A phenylalanine is the only aromatic residue in the site studied here, on a BadM/Rrf2 family transcriptional regulator from Mycolicibacterium. It shares the surface with aliphatic side chains, a few polar and charged residues, and stretches of loop. The binder was a helical miniprotein of 76 residues. All structures and binding effects were computed, and none was measured.

Target sequence: MTLSYGNGHAERSAALFNNRHLVAVVGAIAQIRNNDEFTTRRIAVATSLPDSLVRPVIQRLFTAGILEEVHRSPGPRGATYFRTAEKTGWAELKALCRTVSKGDV

Starting binder sequence: MSKYLIALIRFLKKQAKYLRRNGADSAEVDEIMRLINAAERRVKAAGSDDAPIYRALYRYLQRLLQRIMRLAARLS

Backbone model:
């Protein structure tokens, strides 16, 4: 894995969002085409982060209205599927995180 | 620096409008919007080489973002 984590953008993510991984998670969500739904697992794989570090970020984005729940698989281990919501600032958050990731700050 | 601050301001405005639509305290949201707009005016008035002003505005906007995120958490 050649992706860089824990460098300058993790510190900037922590400073801005009080979470080291939020910027990386937003970046992974941004690569999903056509506003397709996704699970925490898909983002964890894409970011090379444990589910336990991704889940709180997903929950925060859901609480902020950036993500909406689409459905949940049945059963006690059923996954929750999310997608980006309209009119809550997803495009603006994506743009902000892009500038943070490129070190434009 | 100004590109980053403008992006942050745009996000803050969208989040504040979301909070208003979802029942956050209107006086608190109005104050936050006023503060965002004042910061925006200062970002736009600052020269491209005014690094101390940009750093101050960045930290100020960071505090507004944390305030917005806390307010959003209270709605859930």
């Amino acid at each position: 894995m050649t992706l860089s984590y824990g460098n300058g953008h993790a510190e900037r993510s922590a400073a801005l969002f009080n979470n080291r991984h939020l910027v990386a998670v937003v970046g992974a969500i941004a690569q999903i085409r056509n506003n397709d739904e996704f699970t925490t697992r898909r983002i964890a794989v894409a970011t090379s982060l444990p589910d336990s570090l991704v889940r709180p970020v997903i929950q925060r984005l859901f609480t902020a209205g950036i993500l909406e729940e689409v459905h949940r698989s049945p059963g006690p281990r059923g996954a929750t599927y999310f997608r980006t919501a309209e009119k809550t600032g997803w495009a603006e958050l994506k743009a902000l995180c892009r500038t943070v990731s490129k070190g434009d700050v | 620096m100004s590109k980053y601050l403008i992006a942050l301001i745009r996000f803050l405005k969208k989040q504040a409008k979301y909070l208003r639509r979802n029942g956050a305290d209107s006086a608190e949201v109005d104050e936050i919007m006023r503060l965002i707009n004042a910061a925006e005016r200062r970002v736009k008035a600052a020269g491209s080489d005014d690094a101390p002003i940009y750093r101050a505005l960045y930290r100020y906007l960071q505090r507004l973002l944390q305030r917005i995120m806390r307010l959003a958490a209270r709605l859930s």

The starting model met the target mainly through binder helices 1 and 3. Each mutant was compared with the parent, meaning the best design up to that point.

## L8F+M69I

The L8F+M69I mutant was strongly disfavored by the calculation. In the parent, binder Leu8 in helix 1 lay against target Leu16 and Leu96, while binder Met69 in helix 3 rested on target Arg60. The mutant could not be placed reliably on the target, so contacts offered no explanation, and both mutations were dropped.

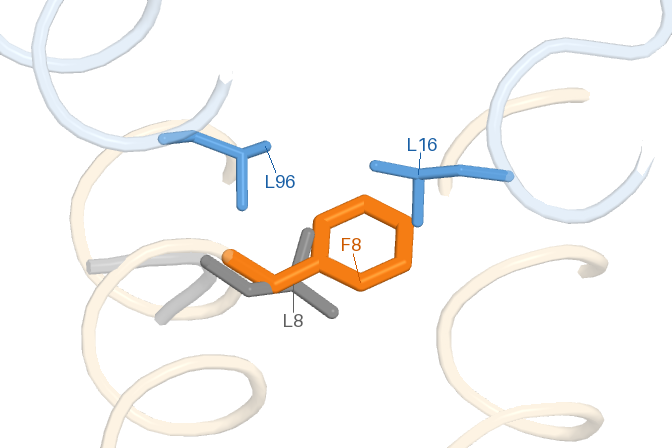
L8F beside target Leu16 and Leu96, with the old side chain gray, the new one orange and target residues blue. Here and below, any dashes link polar atoms that lie close in one sampled model; only those that persist from model to model count as bonds in the text.

## Y4L

Y4L was expected to enhance affinity greatly and became the parent. Early in binder helix 1, the tyrosine had touched target Leu96, Val100 and Val105, whereas leucine met Thr99. Binder Phe11 also gained target Leu96, and binder Tyr58 gained target Leu16. The smaller side chain may have let the helices settle better against this nonpolar surface.

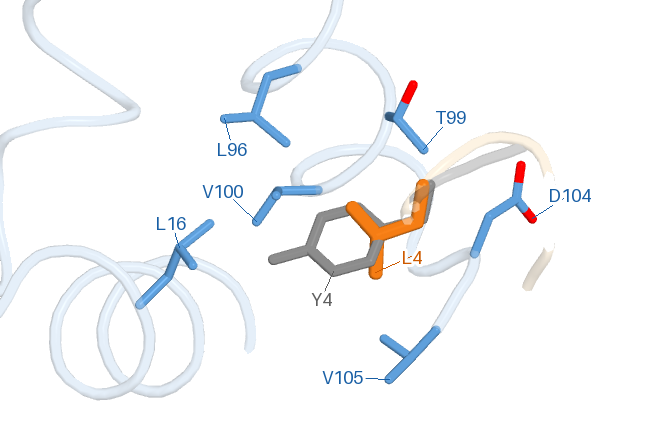
Y4L with target Leu96, Thr99, Val100 and Val105.

## A72Q

A72Q ranked higher and was carried forward. Alanine, in binder helix 3, had only grazed target Thr63 and Ala64. Glutamine packed against Ala64, and its extra reach probably filled a gap, although binder Met69 lost a contact with target Phe17.

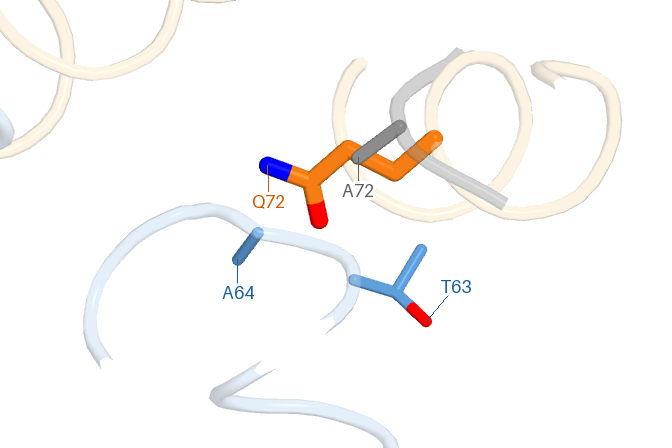
A72Q next to target Thr63 and Ala64.

## Q15M

The predicted effect of Q15M was strongly negative, and glutamine was retained. From binder helix 1, Gln15 had hydrogen-bonded to the backbone of target Ala64 and Thr88. Methionine merely leaned on Ala64. Lacking an amide, it presumably covered polar backbone groups without satisfying them.

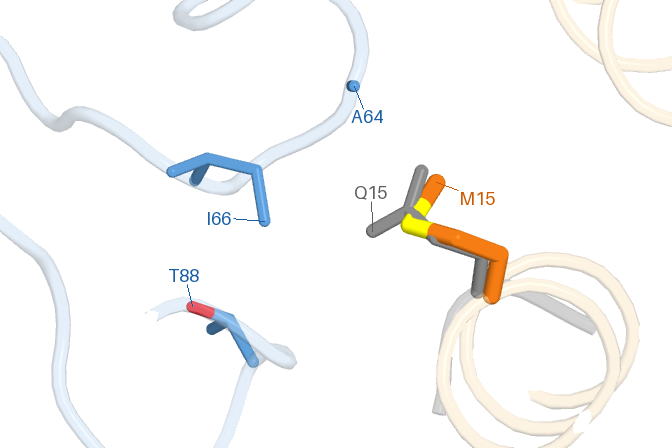
Q15M among target Ala64, Ile66 and Thr88.

## Q62M+M69Y

By the model, Q62M+M69Y was much less likely to bind, and it was discarded. In binder helix 3, Gln62 had hydrogen-bonded to the backbone of target Ala15, but methionine made no lasting contact. Binder Tyr69 stayed on target Arg60, while binder Leu65 lost target Leu16 and Phe17. The missing hydrogen bond was a plausible cause, though this pair could not separate the mutations.

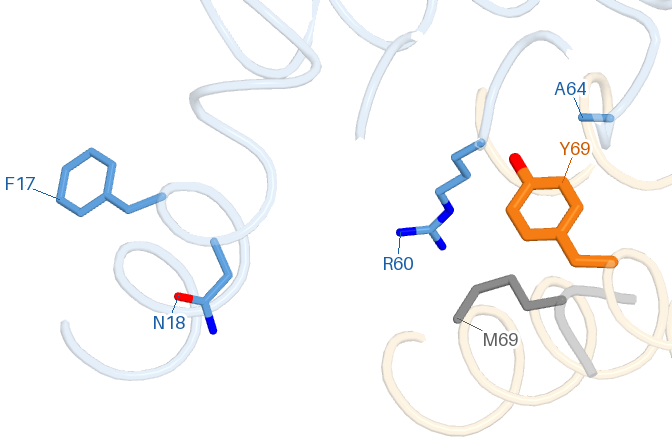
M69Y near target Phe17, Arg60 and Ala64.

## Y18W+Q62K

Y18W+Q62K was favored by the calculation and became the parent. Trp18, in binder helix 1, covered target Ala64, Gly65 and Thr88 as tyrosine had. Binder Lys62 kept the hydrogen bond to the target Ala15 backbone and added packing on Leu16, which binder Leu65 relinquished. The broader ring, the long lysine chain or both could have supplied the gain.

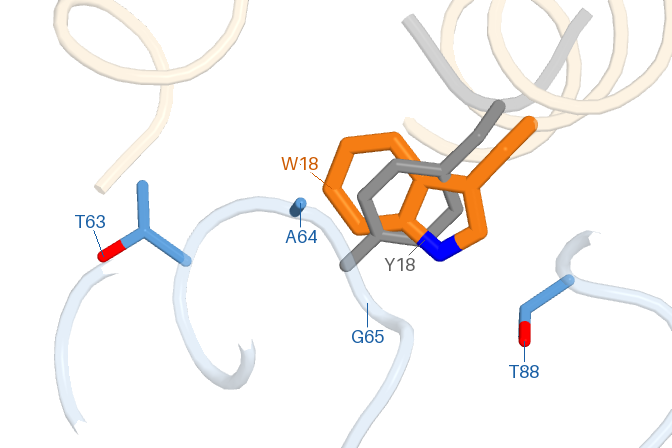
Y18W with target Ala64, Gly65 and Thr88.

## M69Y

M69Y alone ranked level with the parent and was not kept. Tyrosine retained target Arg60 and added Thr63, while binder Phe11 gained target Gly89 and binder Gln72 gained target Thr63. These additions brought no predicted benefit. The tolerance of tyrosine pointed to Q62M as the earlier liability, although the parent had since changed.

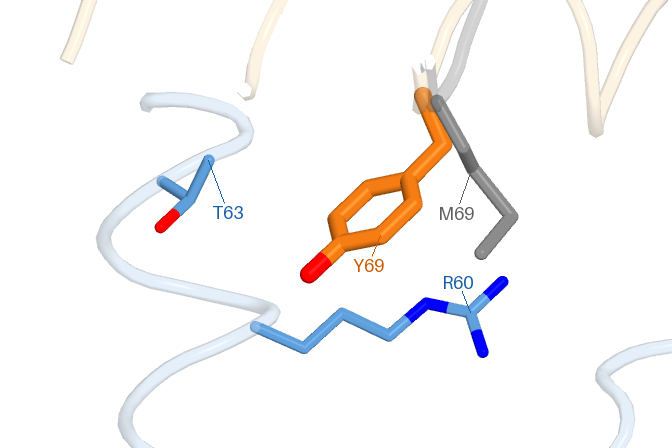
M69Y beside target Arg60 and Thr63.

## A73K

A73K had an essentially neutral predicted effect, so alanine stayed. At this position in binder helix 3, both side chains only brushed target Thr63, suggesting that the added charge had no partner.

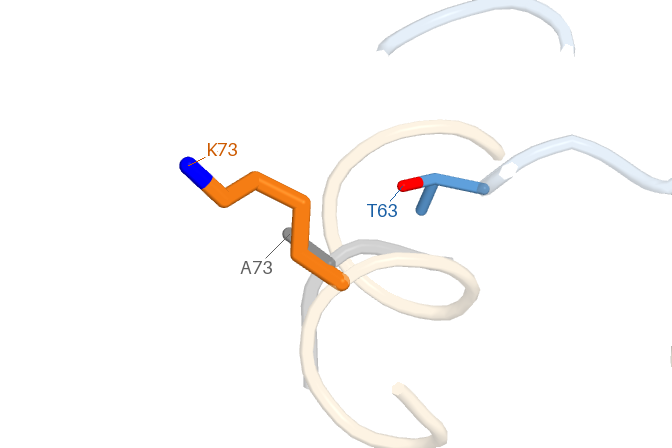
A73K near target Thr63.

## L4Y

The reversion L4Y was expected to reduce affinity and was rejected. Leucine had contacted target Thr99 and Val105. Tyrosine spread across Leu16, Leu96, Thr99 and Val100, but both it and binder Met1 were out of contact with target Val105. The ring touched more of the target yet apparently fitted less well, in agreement with Y4L.

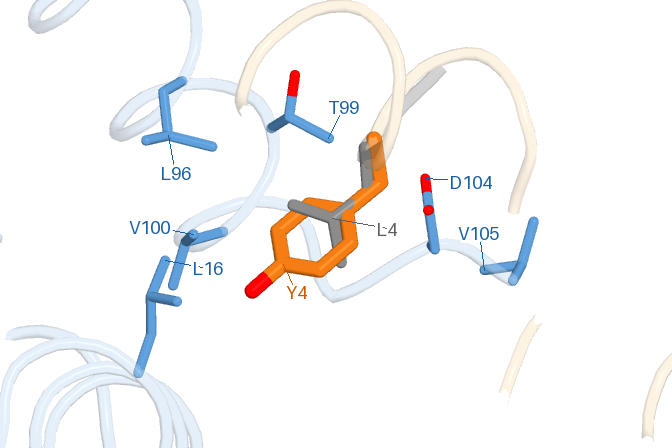
L4Y with target Leu16, Leu96, Thr99, Val100 and Val105.

## F11L+S76T

F11L+S76T ranked lower, and the parent stood. Phe11, in binder helix 1, had packed against target Glu92, Leu93 and Leu96, whereas leucine exchanged Leu96 for Gly89. At the binder's C-terminus, threonine made fuller contact with target Thr63 than serine had. Poorer filling of the nonpolar patch seemed the likelier cause, but neither mutation was tested alone.

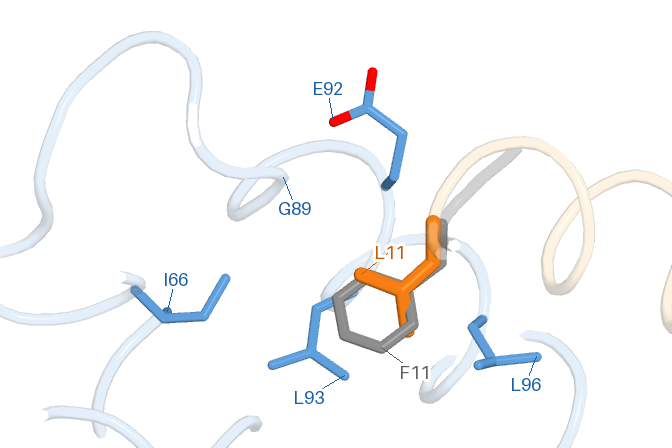
F11L among target Gly89, Glu92, Leu93 and Leu96.

## E31D+M69Y

The calculation was indifferent to E31D+M69Y, which was set aside. Neither acidic residue at position 31, in binder helix 2, engaged the target consistently. Binder Tyr69 again reached target Arg60 and Thr63, and binder Gln72 again gained Thr63, with no predicted advantage.

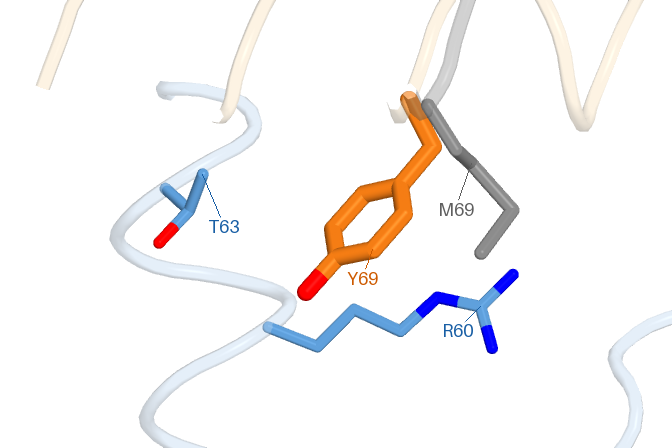
M69Y against target Arg60 and Thr63.

## K14A+S76Q

K14A+S76Q was about as likely to bind as the parent, by the model, and was not adopted. Lys14, in binder helix 1, had touched target Gly89 and formed a salt bridge with Glu92. Alanine kept only packing on Glu92, while binder Gln76 came to rest on target Thr63. Either the salt bridge contributed little or the terminal contact offset its loss.

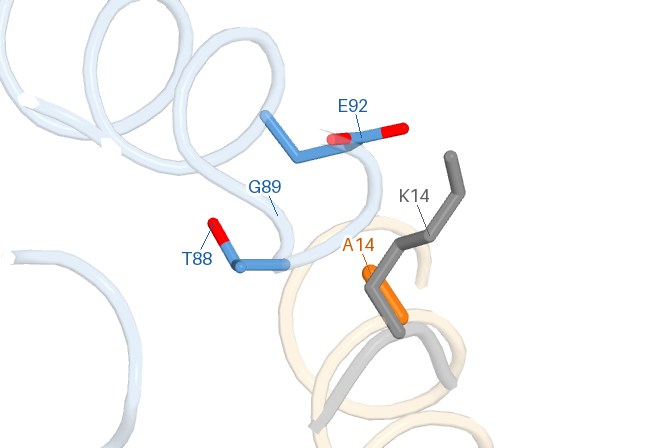
K14A with target Thr88, Gly89 and Glu92.

## R10Y

R10Y left the ranking about unchanged, and arginine remained. Both residues, in binder helix 1, made only marginal contact with target Glu92. A positive charge here therefore seemed dispensable.

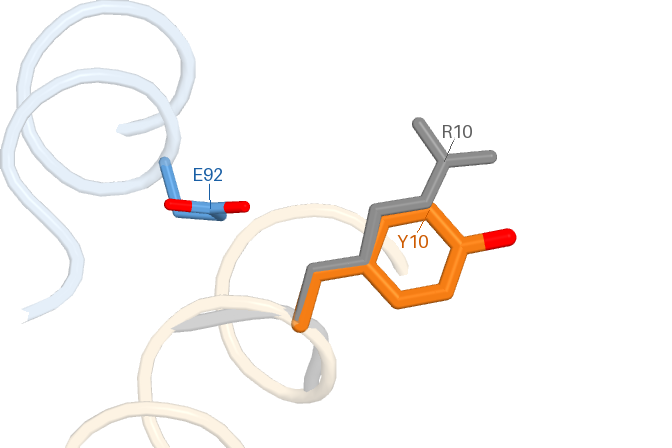
R10Y near target Glu92.

## F11M+M69F

F11M+M69F was expected to reduce affinity sharply and was dropped. Binder Met11 kept target Glu92, Leu93 and Leu96, and binder Phe69 added target Phe17 to Arg60. Binder Leu65 regained target Leu16, but binder Lys62 lost its hydrogen bond to the target Ala15 backbone. That loss, or the absence of the ring at binder position 11, may have outweighed the new packing.

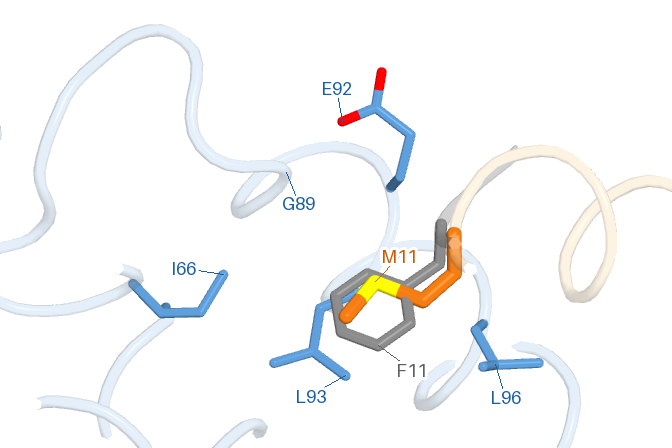
F11M among target Glu92, Leu93 and Leu96.

## M69Q

M69Q made no appreciable difference to predicted affinity and was not retained. Glutamine scarcely reached target Arg60, implying that methionine's packing there was worth little.

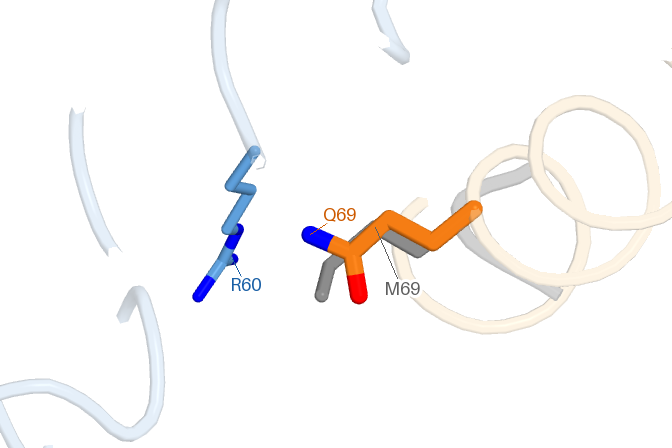
M69Q next to target Arg60.

## L8F

L8F alone ranked alongside the parent, so leucine was kept. Phenylalanine occupied the same place against target Leu16 and Leu96. This cast suspicion on the β-branched isoleucine of L8F+M69I, or on that combination, although the pair had been tested in a parent that still carried Tyr4.

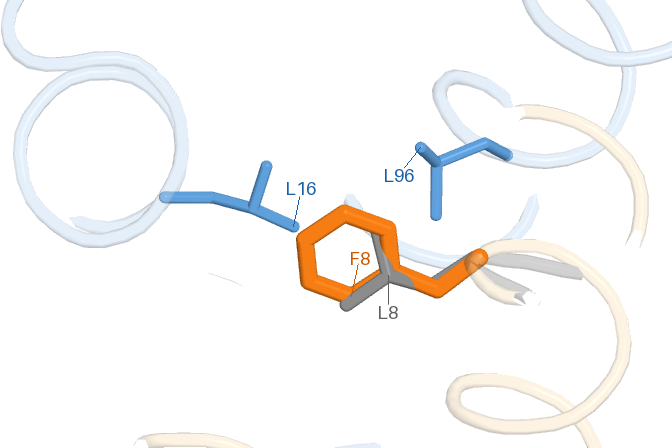
L8F with target Leu16 and Leu96.

## The final design and what the target favored

The best design carried Y4L+Y18W+Q62K+A72Q. It ranked far higher than the start, and its interface was predicted with confidence.

Final binder sequence: MSKLLIALIRFLKKQAKWLRRNGADSAEVDEIMRLINAAERRVKAAGSDDAPIYRALYRYLKRLLQRIMRLQARLS

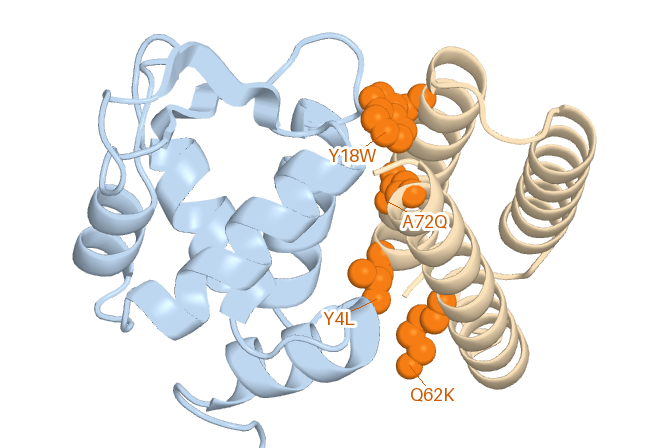
The final complex, with the target pale blue, the binder pale orange and side chains that differ from the start as orange spheres.

The predictions favored nonpolar side chains from binder helix 1 along the surface formed by target Leu16, Leu93, Leu96, Thr99 and Val105. Binder position 4 preferred leucine to tyrosine, and position 8 accepted leucine or phenylalanine. Phenylalanine was the safest choice at position 11, although its replacements were tested only in pairs.

The target's backbone called for polar partners. The clearest case was binder Gln15, bonded to target Ala64 and Thr88. A donor at binder position 62, glutamine or lysine, also appeared important, since both mutants that lost its bond to target Ala15 ranked far lower. Around target Ala64, the calculation favored glutamine over alanine at binder position 72, and favored binder Trp18 in company with Lys62.

The substitutions tried at binder positions 10, 14, 31, 73 and 76 gave no predicted gain, and position 69 accepted methionine, tyrosine or glutamine. The predictions argued against trading backbone hydrogen bonds for nonpolar side chains, against tyrosine at binder position 4 and, less certainly, against isoleucine or phenylalanine at position 69.